Client: A phenylalanine on a helix stands out in this site, on a DUF2489 domain-containing protein from Gammaproteobacteria.

The target is: MATSKLPKEYAQVAAVAEQMLSGQIHYLDGALQLSRLRHAVGAYENDPDFFPFIGINHEIDNLPIPGGFEYADQTLRNQYESEINASVEWAKAHSLHQCQALAERFG

My starting nanobody is: QVQLQESGGGLEQAGDSLRLSCAASGLTDSTYAMGWFRQAPGKEREFVAYIFLSPPSTYYTNSVKGRFTISRDNAKNTVYLQMNSLKPEDTAVYYCARYVDTTDGGRYSSTIYWGQGTQVTVSS

Here is the predicted structure of the unmutated complex.
Amino acid sequence: MATSKLPKEYAQVAAVAEQMLSGQIHYLDGALQLSRLRHAVGAYENDPDFFPFIGINHEIDNLPIPGGFEYADQTLRNQYESEINASVEWAKAHSLHQCQALAERFG
Amino acid sequence: QVQLQESGGGLEQAGDSLRLSCAASGLTDSTYAMGWFRQAPGKEREFVAYIFLSPPSTYYTNSVKGRFTISRDNAKNTVYLQMNSLKPEDTAVYYCARYVDTTDGGRYSSTIYWGQGTQVTVSS
Repeated sequence: MATSKLPKEYAQVAAVAEQMLSGQIHYLDGALQLSRLRHAVGAYENDPDFFPFIGINHEIDNLPIPGGFEYADQTLRNQYESEINASVEWAKAHSLHQCQALAERFG
Repeated sequence: QVQLQESGGGLEQAGDSLRLSCAASGLTDSTYAMGWFRQAPGKEREFVAYIFLSPPSTYYTNSVKGRFTISRDNAKNTVYLQMNSLKPEDTAVYYCARYVDTTDGGRYSSTIYWGQGTQVTVSS
């Protein structure tokens, strides 16, 4: 039962999802965090609430900004602003329903 | 009611190609992705490939990248898995999966509907 804990990781999923919905964190940074948190709660491609965030992580992996959007150099972010904004719109179209579902499921 | 019908499985030799089809009947507008999983004897069902439907995007498990291609025919509500350069380790029952947005008592949720599976056997 390696995944039978932790209220801490469950609360992290809910918090990240809620912050994505409210705009307190950048949606792509939140999506990357949710994709990474899936391991702590035992969720994989067969979990339909987490599945879109796995897909988003893979799709934005080809952006030239390593380590996620929040930590990217400001010059690079300015250079790729249009692509990043389009990726946010794309990510929301693929996942906003599931973002709400995760906030409710783990909240 | 949504029904998933896989077809195209069979017996092939290593290096051959095979195309699987998954036709979805009774579709609702709430499908956000379709994909393929596979299950070899004595193993758990494992992810192979998916396609998000709008806008389209694809992803593959590492062991099939460059060999398998998932695609979609929107007019027929059909998803295909083109399997090239088949290997004996690709032997499995292949399941179509449909990812659906749902609500359950007013709460947001999601679910997966599974097909019945089609056997792919690759001999060396």

Consultant: That is target Phe51, numbering each chain sequentially, without an antibody scheme. All structures and binding verdicts here are computed, not measured. Substituted residues are always the nanobody's, and their contacts are the target's.

Client: What about leucine in place of Tyr32 and glycine in place of Tyr50?

Consultant: Tyr32, in CDR1, hydrogen-bonds to Pro48's backbone and touches Phe51, Pro52 and Gln98. Tyr50, in CDR2, meets Phe51 and Gly55. This candidate scores far below the start. Neither replacement holds a steady contact and the nanobody shifts, probably because smaller residues leave gaps around Phe51.

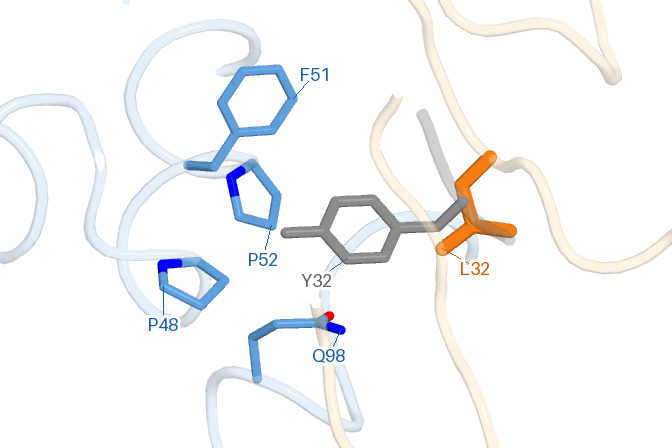
Leucine (orange) in place of Tyr32 (gray), with target Pro48, Phe51, Pro52 and Gln98 (blue). Throughout, dashed lines are the polar contacts of just the one model drawn; the text goes by what most predictions agree on, which may be fewer bonds.

Client: Serine in place of Phe52, with aspartate in place of Tyr59?

Consultant: In CDR2, Phe52 lies against Phe51, Pro52 and His94, while Tyr59 touches and hydrogen-bonds to His58. Predicted binding is greatly reduced, with no reliable pose. Small polar groups may replace those rings poorly.

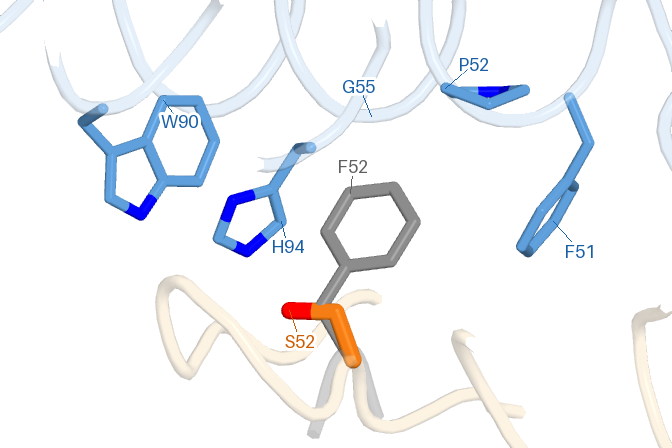
Serine in place of Phe52, overlaid on the earlier pose near target Phe51, Pro52 and His94.

Client: Glutamate in place of Tyr50, and valine in place of Thr111?

Consultant: Tyr50 covers Phe51 and Gly55, whereas CDR3's Thr111 only grazes Pro48. The pair ranks far worse and cannot be placed confidently. Burying a charge beside Phe51 could be costly.

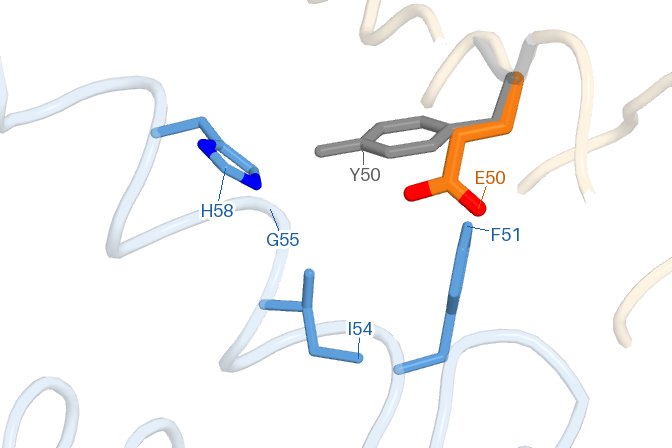
Glutamate in place of Tyr50, overlaid on the earlier pose near target Phe51 and Gly55.

Client: Glutamate in place of Tyr59, plus aspartate in place of Tyr108?

Consultant: Tyr59 engages His58. Tyr108, in CDR3, spans His97, Gln100, Ala101 and Glu104, its backbone hydrogen-bonding to Glu104. This is expected to be a much weaker binder. Its pose is uncertain, but target acids may repel the new charges.

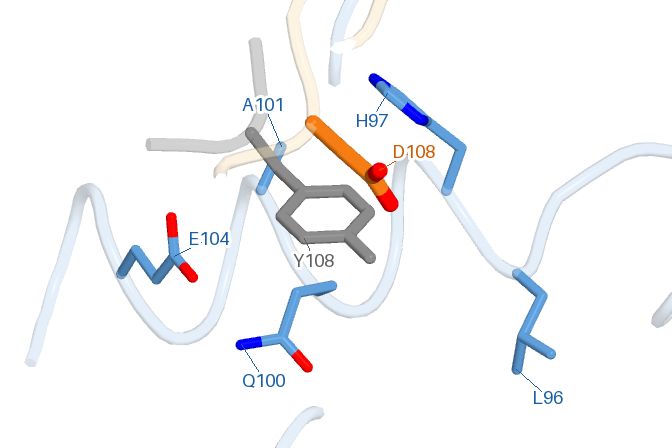
Aspartate in place of Tyr108, overlaid on the earlier pose near target His97 and Glu104.

Client: Asparagine in place of Tyr50, and glutamine in place of Asp101?

Consultant: Tyr50 meets Phe51 and Gly55; CDR3's Asp101 touches His97 and hydrogen-bonds to Gln98. This candidate scores above the start and becomes the incumbent. Asn50 still touches Phe51, and Gln101 keeps both contacts. Nanobody Phe47 and Tyr59 gain Phe51, and nanobody Trp114 gains Asn46, though some contacts go, including Tyr32's with Phe51. A smaller neutral side chain may let neighbouring rings close in, or removing aspartate's charge may help.

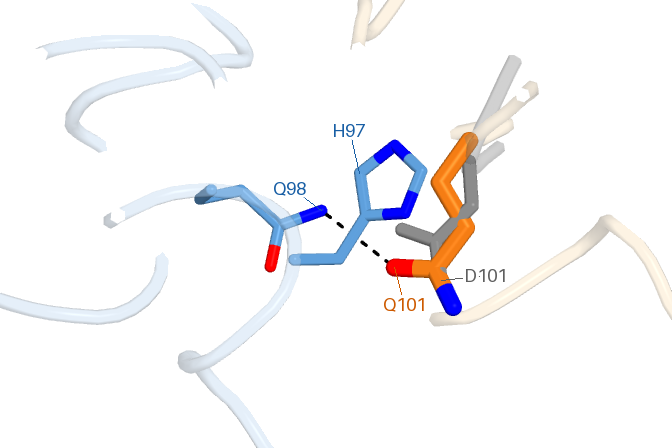
Glutamine in place of Asp101, with target His97 and Gln98.

Client: Leucine in place of Asn50, with tryptophan in place of Ile112?

Consultant: Asn50 touches Phe51, and CDR3's Ile112 brushes Asn46 and Pro48. The result ranks far worse than the incumbent, without a dependable pose. Tryptophan might crowd that target loop.

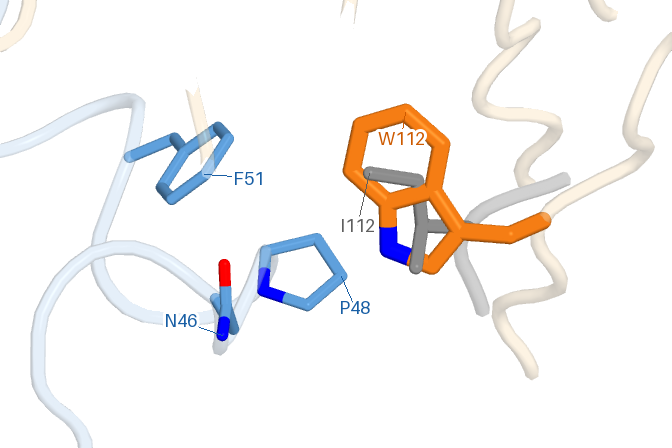
Tryptophan in place of Ile112, with target Asn46, Pro48 and Phe51.

Client: Serine in place of Tyr99, and tryptophan in place of Tyr108?

Consultant: Tyr99, in CDR3, rests on Pro48 and Phe51 and hydrogen-bonds to Glu45's backbone; Tyr108 lines the His97 helix. Predicted binding is sharply reduced, and placement is unclear. Lost packing at 99 or extra bulk at 108 could be responsible.

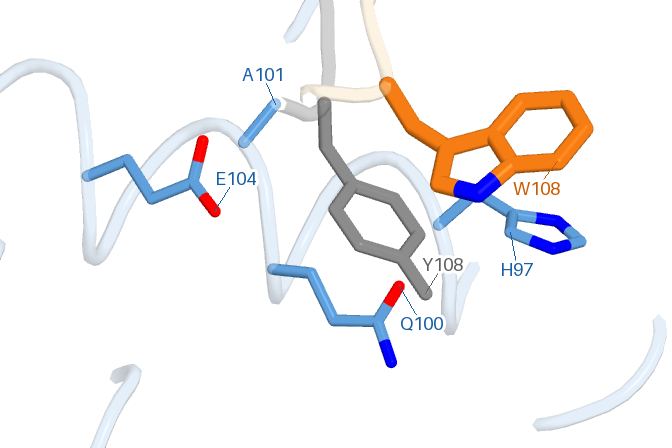
Tryptophan in place of Tyr108, with target His97, Gln100, Ala101 and Glu104.

Client: Alanine in place of Ser110, plus tyrosine in place of Ile112?

Consultant: Ser110, in CDR3, nestles against Pro48 and Asp49, hydrogen-bonding to Asp49 and Gln98; Ile112 skims the same loop. This scores far below the incumbent, with no trustworthy pose. Alanine lacks serine's bonding hydroxyl, and tyrosine may not fit.

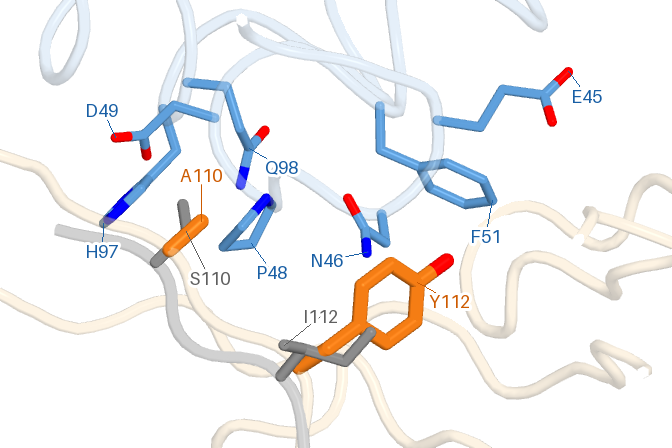
Alanine in place of Ser110 and tyrosine in place of Ile112, overlaid on the earlier pose near target Pro48, Asp49 and Gln98.

Client: Threonine in place of Tyr108, and methionine in place of Ser110?

Consultant: Tyr108 covers the His97 helix, and Ser110 bridges Asp49 and Gln98. A much weaker binder is expected, its pose unresolved. Both packing and hydrogen bonding plausibly suffer.

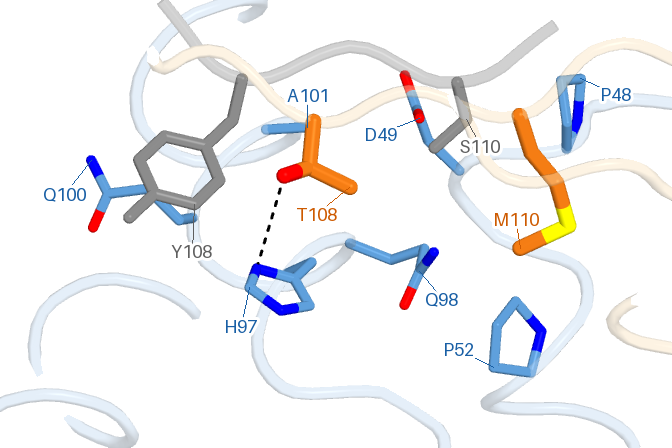
Threonine in place of Tyr108 and methionine in place of Ser110, with target Asp49, His97 and Gln98.

Client: Aspartate in place of Pro55, with phenylalanine in place of Tyr108?

Consultant: Pro55, in CDR2, touches His94 and hydrogen-bonds to it through its backbone; Tyr108 reaches from His97 to Glu104. The candidate ranks far worse, with no convincing pose. Since phenylalanine keeps the ring, losing proline's rigidity is a suspect, though nothing isolates it.

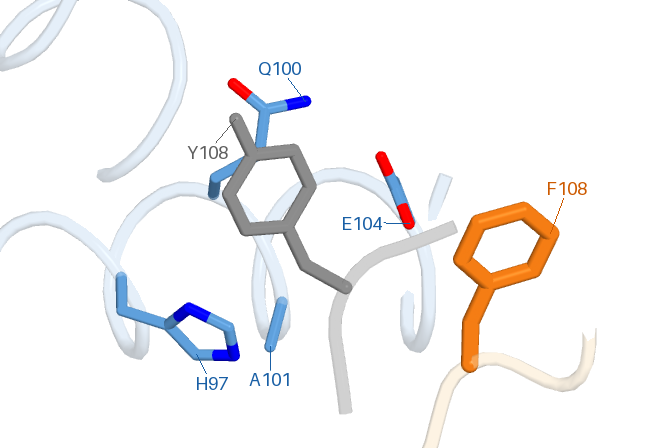
Phenylalanine in place of Tyr108, overlaid on the earlier pose near target His97 and Glu104.

Client: Serine in place of Gly106, and proline in place of Tyr108?

Consultant: CDR3's Gly106 scarcely reaches Glu104, which Tyr108 both touches and bonds to. Predicted binding is reduced. Pro108 keeps His97, Gln100 and Ala101 but loses Glu104, probably because proline has no backbone NH to donate. Ser106 makes no lasting contact.

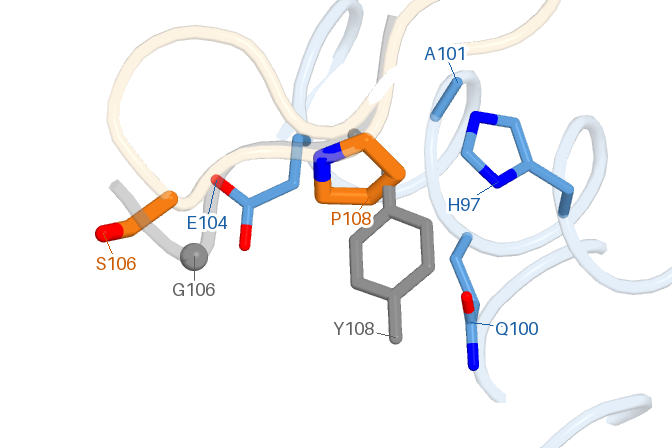
Serine in place of Gly106 and proline in place of Tyr108, with target His97 and Glu104.

Client: Tyrosine in place of both Arg107 and Ser110?

Consultant: Arg107, in CDR3, grazes Glu104, while Ser110 bonds to Asp49 and Gln98. This scores far below the incumbent and has no reliable placement. A ring is probably too large for serine's niche.

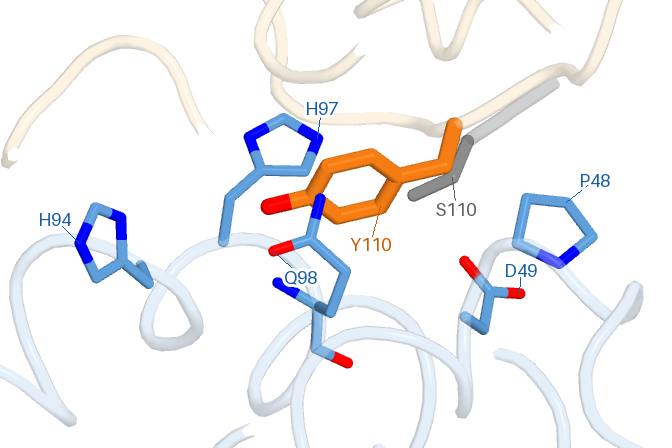
Tyrosine in place of Ser110, overlaid on the earlier pose near target Asp49 and Gln98.

Client: And tyrosine in place of both Ser57 and Thr103?

Consultant: CDR2's Ser57 sits against Trp90, and CDR3's Thr103 brushes His97. Predicted binding is greatly reduced. Crowding is possible, but without a dependable pose the contacts cannot explain it.

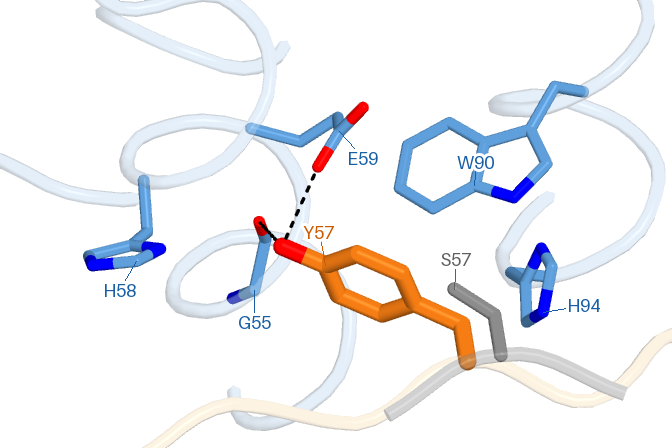
Tyrosine in place of Ser57, with target Glu59, Trp90 and His94.

Client: Valine in place of Pro55, plus isoleucine in place of Thr102?

Consultant: Pro55 and CDR3's Thr102 hydrogen-bond through their backbones to His94 and His97, respectively. The pair ranks worse. Val55 touches Trp90 and His94 but loses its bond, while Ile102 keeps its own. That loss may outweigh a new bond from nanobody Ser57 to Glu59.

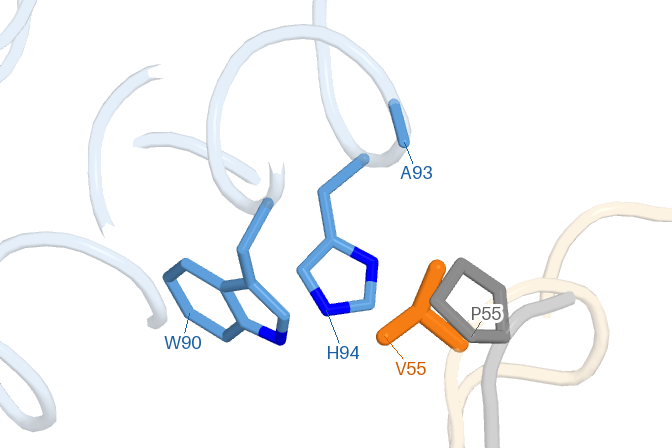
Valine in place of Pro55, with target Trp90, Ala93 and His94.

Client: Phenylalanine in place of both Tyr59 and Tyr99?

Consultant: Tyr59 now touches Phe51, Gly55 and His58; Tyr99 meets Pro48 and Phe51 and bonds to Glu45's backbone. Predicted binding is improved, making this the incumbent. Both rings keep their packing, and Phe59 adds Ile54. Phe99 loses the Glu45 bond, but nanobody Phe47's backbone gains one. Nanobody Phe37 also reaches Phe51, and Ser57 bonds to Trp90. Less polar rings seem to suit this hydrophobic patch, though neither substitution can take sole credit.

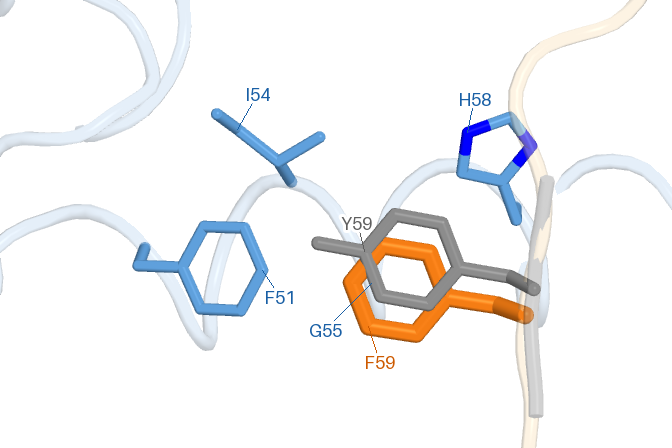
Phenylalanine in place of Tyr59, with target Phe51, Ile54, Gly55 and His58.

Client: Leucine in place of Gln101, and histidine in place of Thr103?

Consultant: Gln101 touches His97 and bonds to Gln98; Thr103 skims His97. This scores below the incumbent. Leu101 keeps only His97, His103 has no steady partner, and nanobody Thr102 and Ser109 lose their backbone bonds to His97. Tyr108 gains a bond there, but the polar network probably weakens overall.

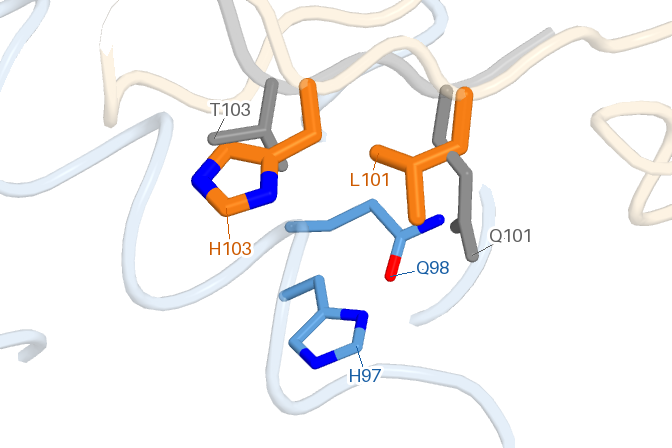
Leucine in place of Gln101 and histidine in place of Thr103, with target His97 and Gln98.

Client: Arginine in place of Gln101, with leucine in place of Tyr108?

Consultant: Gln101 bonds to Gln98, and Tyr108 lies along the same helix. This is expected to be a far weaker binder. Arg101 bonds to Ala93's backbone instead, Leu108 holds Glu104 only by its backbone bond, and nanobody Ser110 loses Gln98. Taking two partners from Gln98 may be the cost.

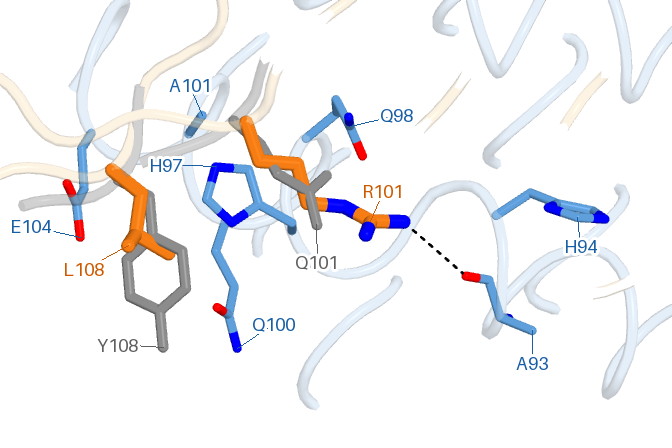
Arginine in place of Gln101 and leucine in place of Tyr108, with target Ala93, Gln98 and Glu104.

Client: Tyrosine in place of Phe59, and methionine in place of Ser110?

Consultant: Phe59 covers Phe51, Ile54, Gly55 and His58; Ser110 links Asp49 and Gln98. The candidate ranks far worse. Tyr59 loses Ile54, Met110 touches Pro48 and Gln98 without hydrogen bonds, and nanobody Tyr32 and Phe99 lose their holds on Pro48. Methionine likely disrupts this polar niche, although the reversion may contribute.

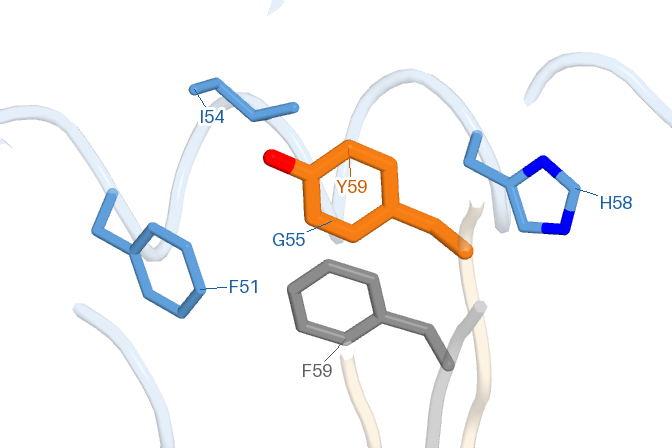
Tyrosine in place of Phe59, with target Phe51, Ile54, Gly55 and His58.

Client: Which design is best overall?

Consultant: The incumbent carrying Asn50, Phe59, Phe99 and Gln101 ranks far better than the start, with a confidently predicted interface.

Its sequence is: QVQLQESGGGLEQAGDSLRLSCAASGLTDSTYAMGWFRQAPGKEREFVANIFLSPPSTFYTNSVKGRFTISRDNAKNTVYLQMNSLKPEDTAVYYCARFVQTTDGGRYSSTIYWGQGTQVTVSS

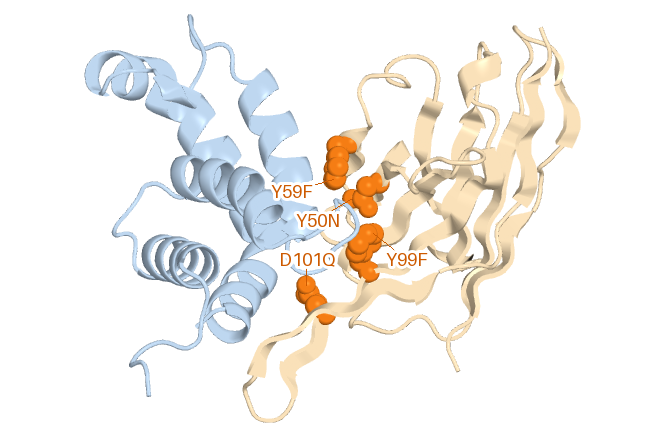
The final complex, with the target pale blue, the nanobody pale orange and side chains differing from the start as orange spheres.

Client: What does this target want from a binder?

Consultant: The predictions favor surrounding target Phe51 with nanobody phenylalanines at 59 and 99 and framework positions 37 and 47, beside a compact, neutral Asn50. Nanobody Tyr32 and Phe52 cover target Pro52, while Pro55 holds His94 and Tyr108 lines the His97 helix. They also favor polar partners for target Asp49 and Gln98: a small hydroxyl at nanobody position 110 and an amide at 101.

They disfavor candidates that add acids at nanobody positions 50, 55, 59 or 108, add bulk at 57, 110 or 112, or remove the rings at 32, 52, 99 or 108. Because every candidate pairs two substitutions, each single-position preference remains an inference.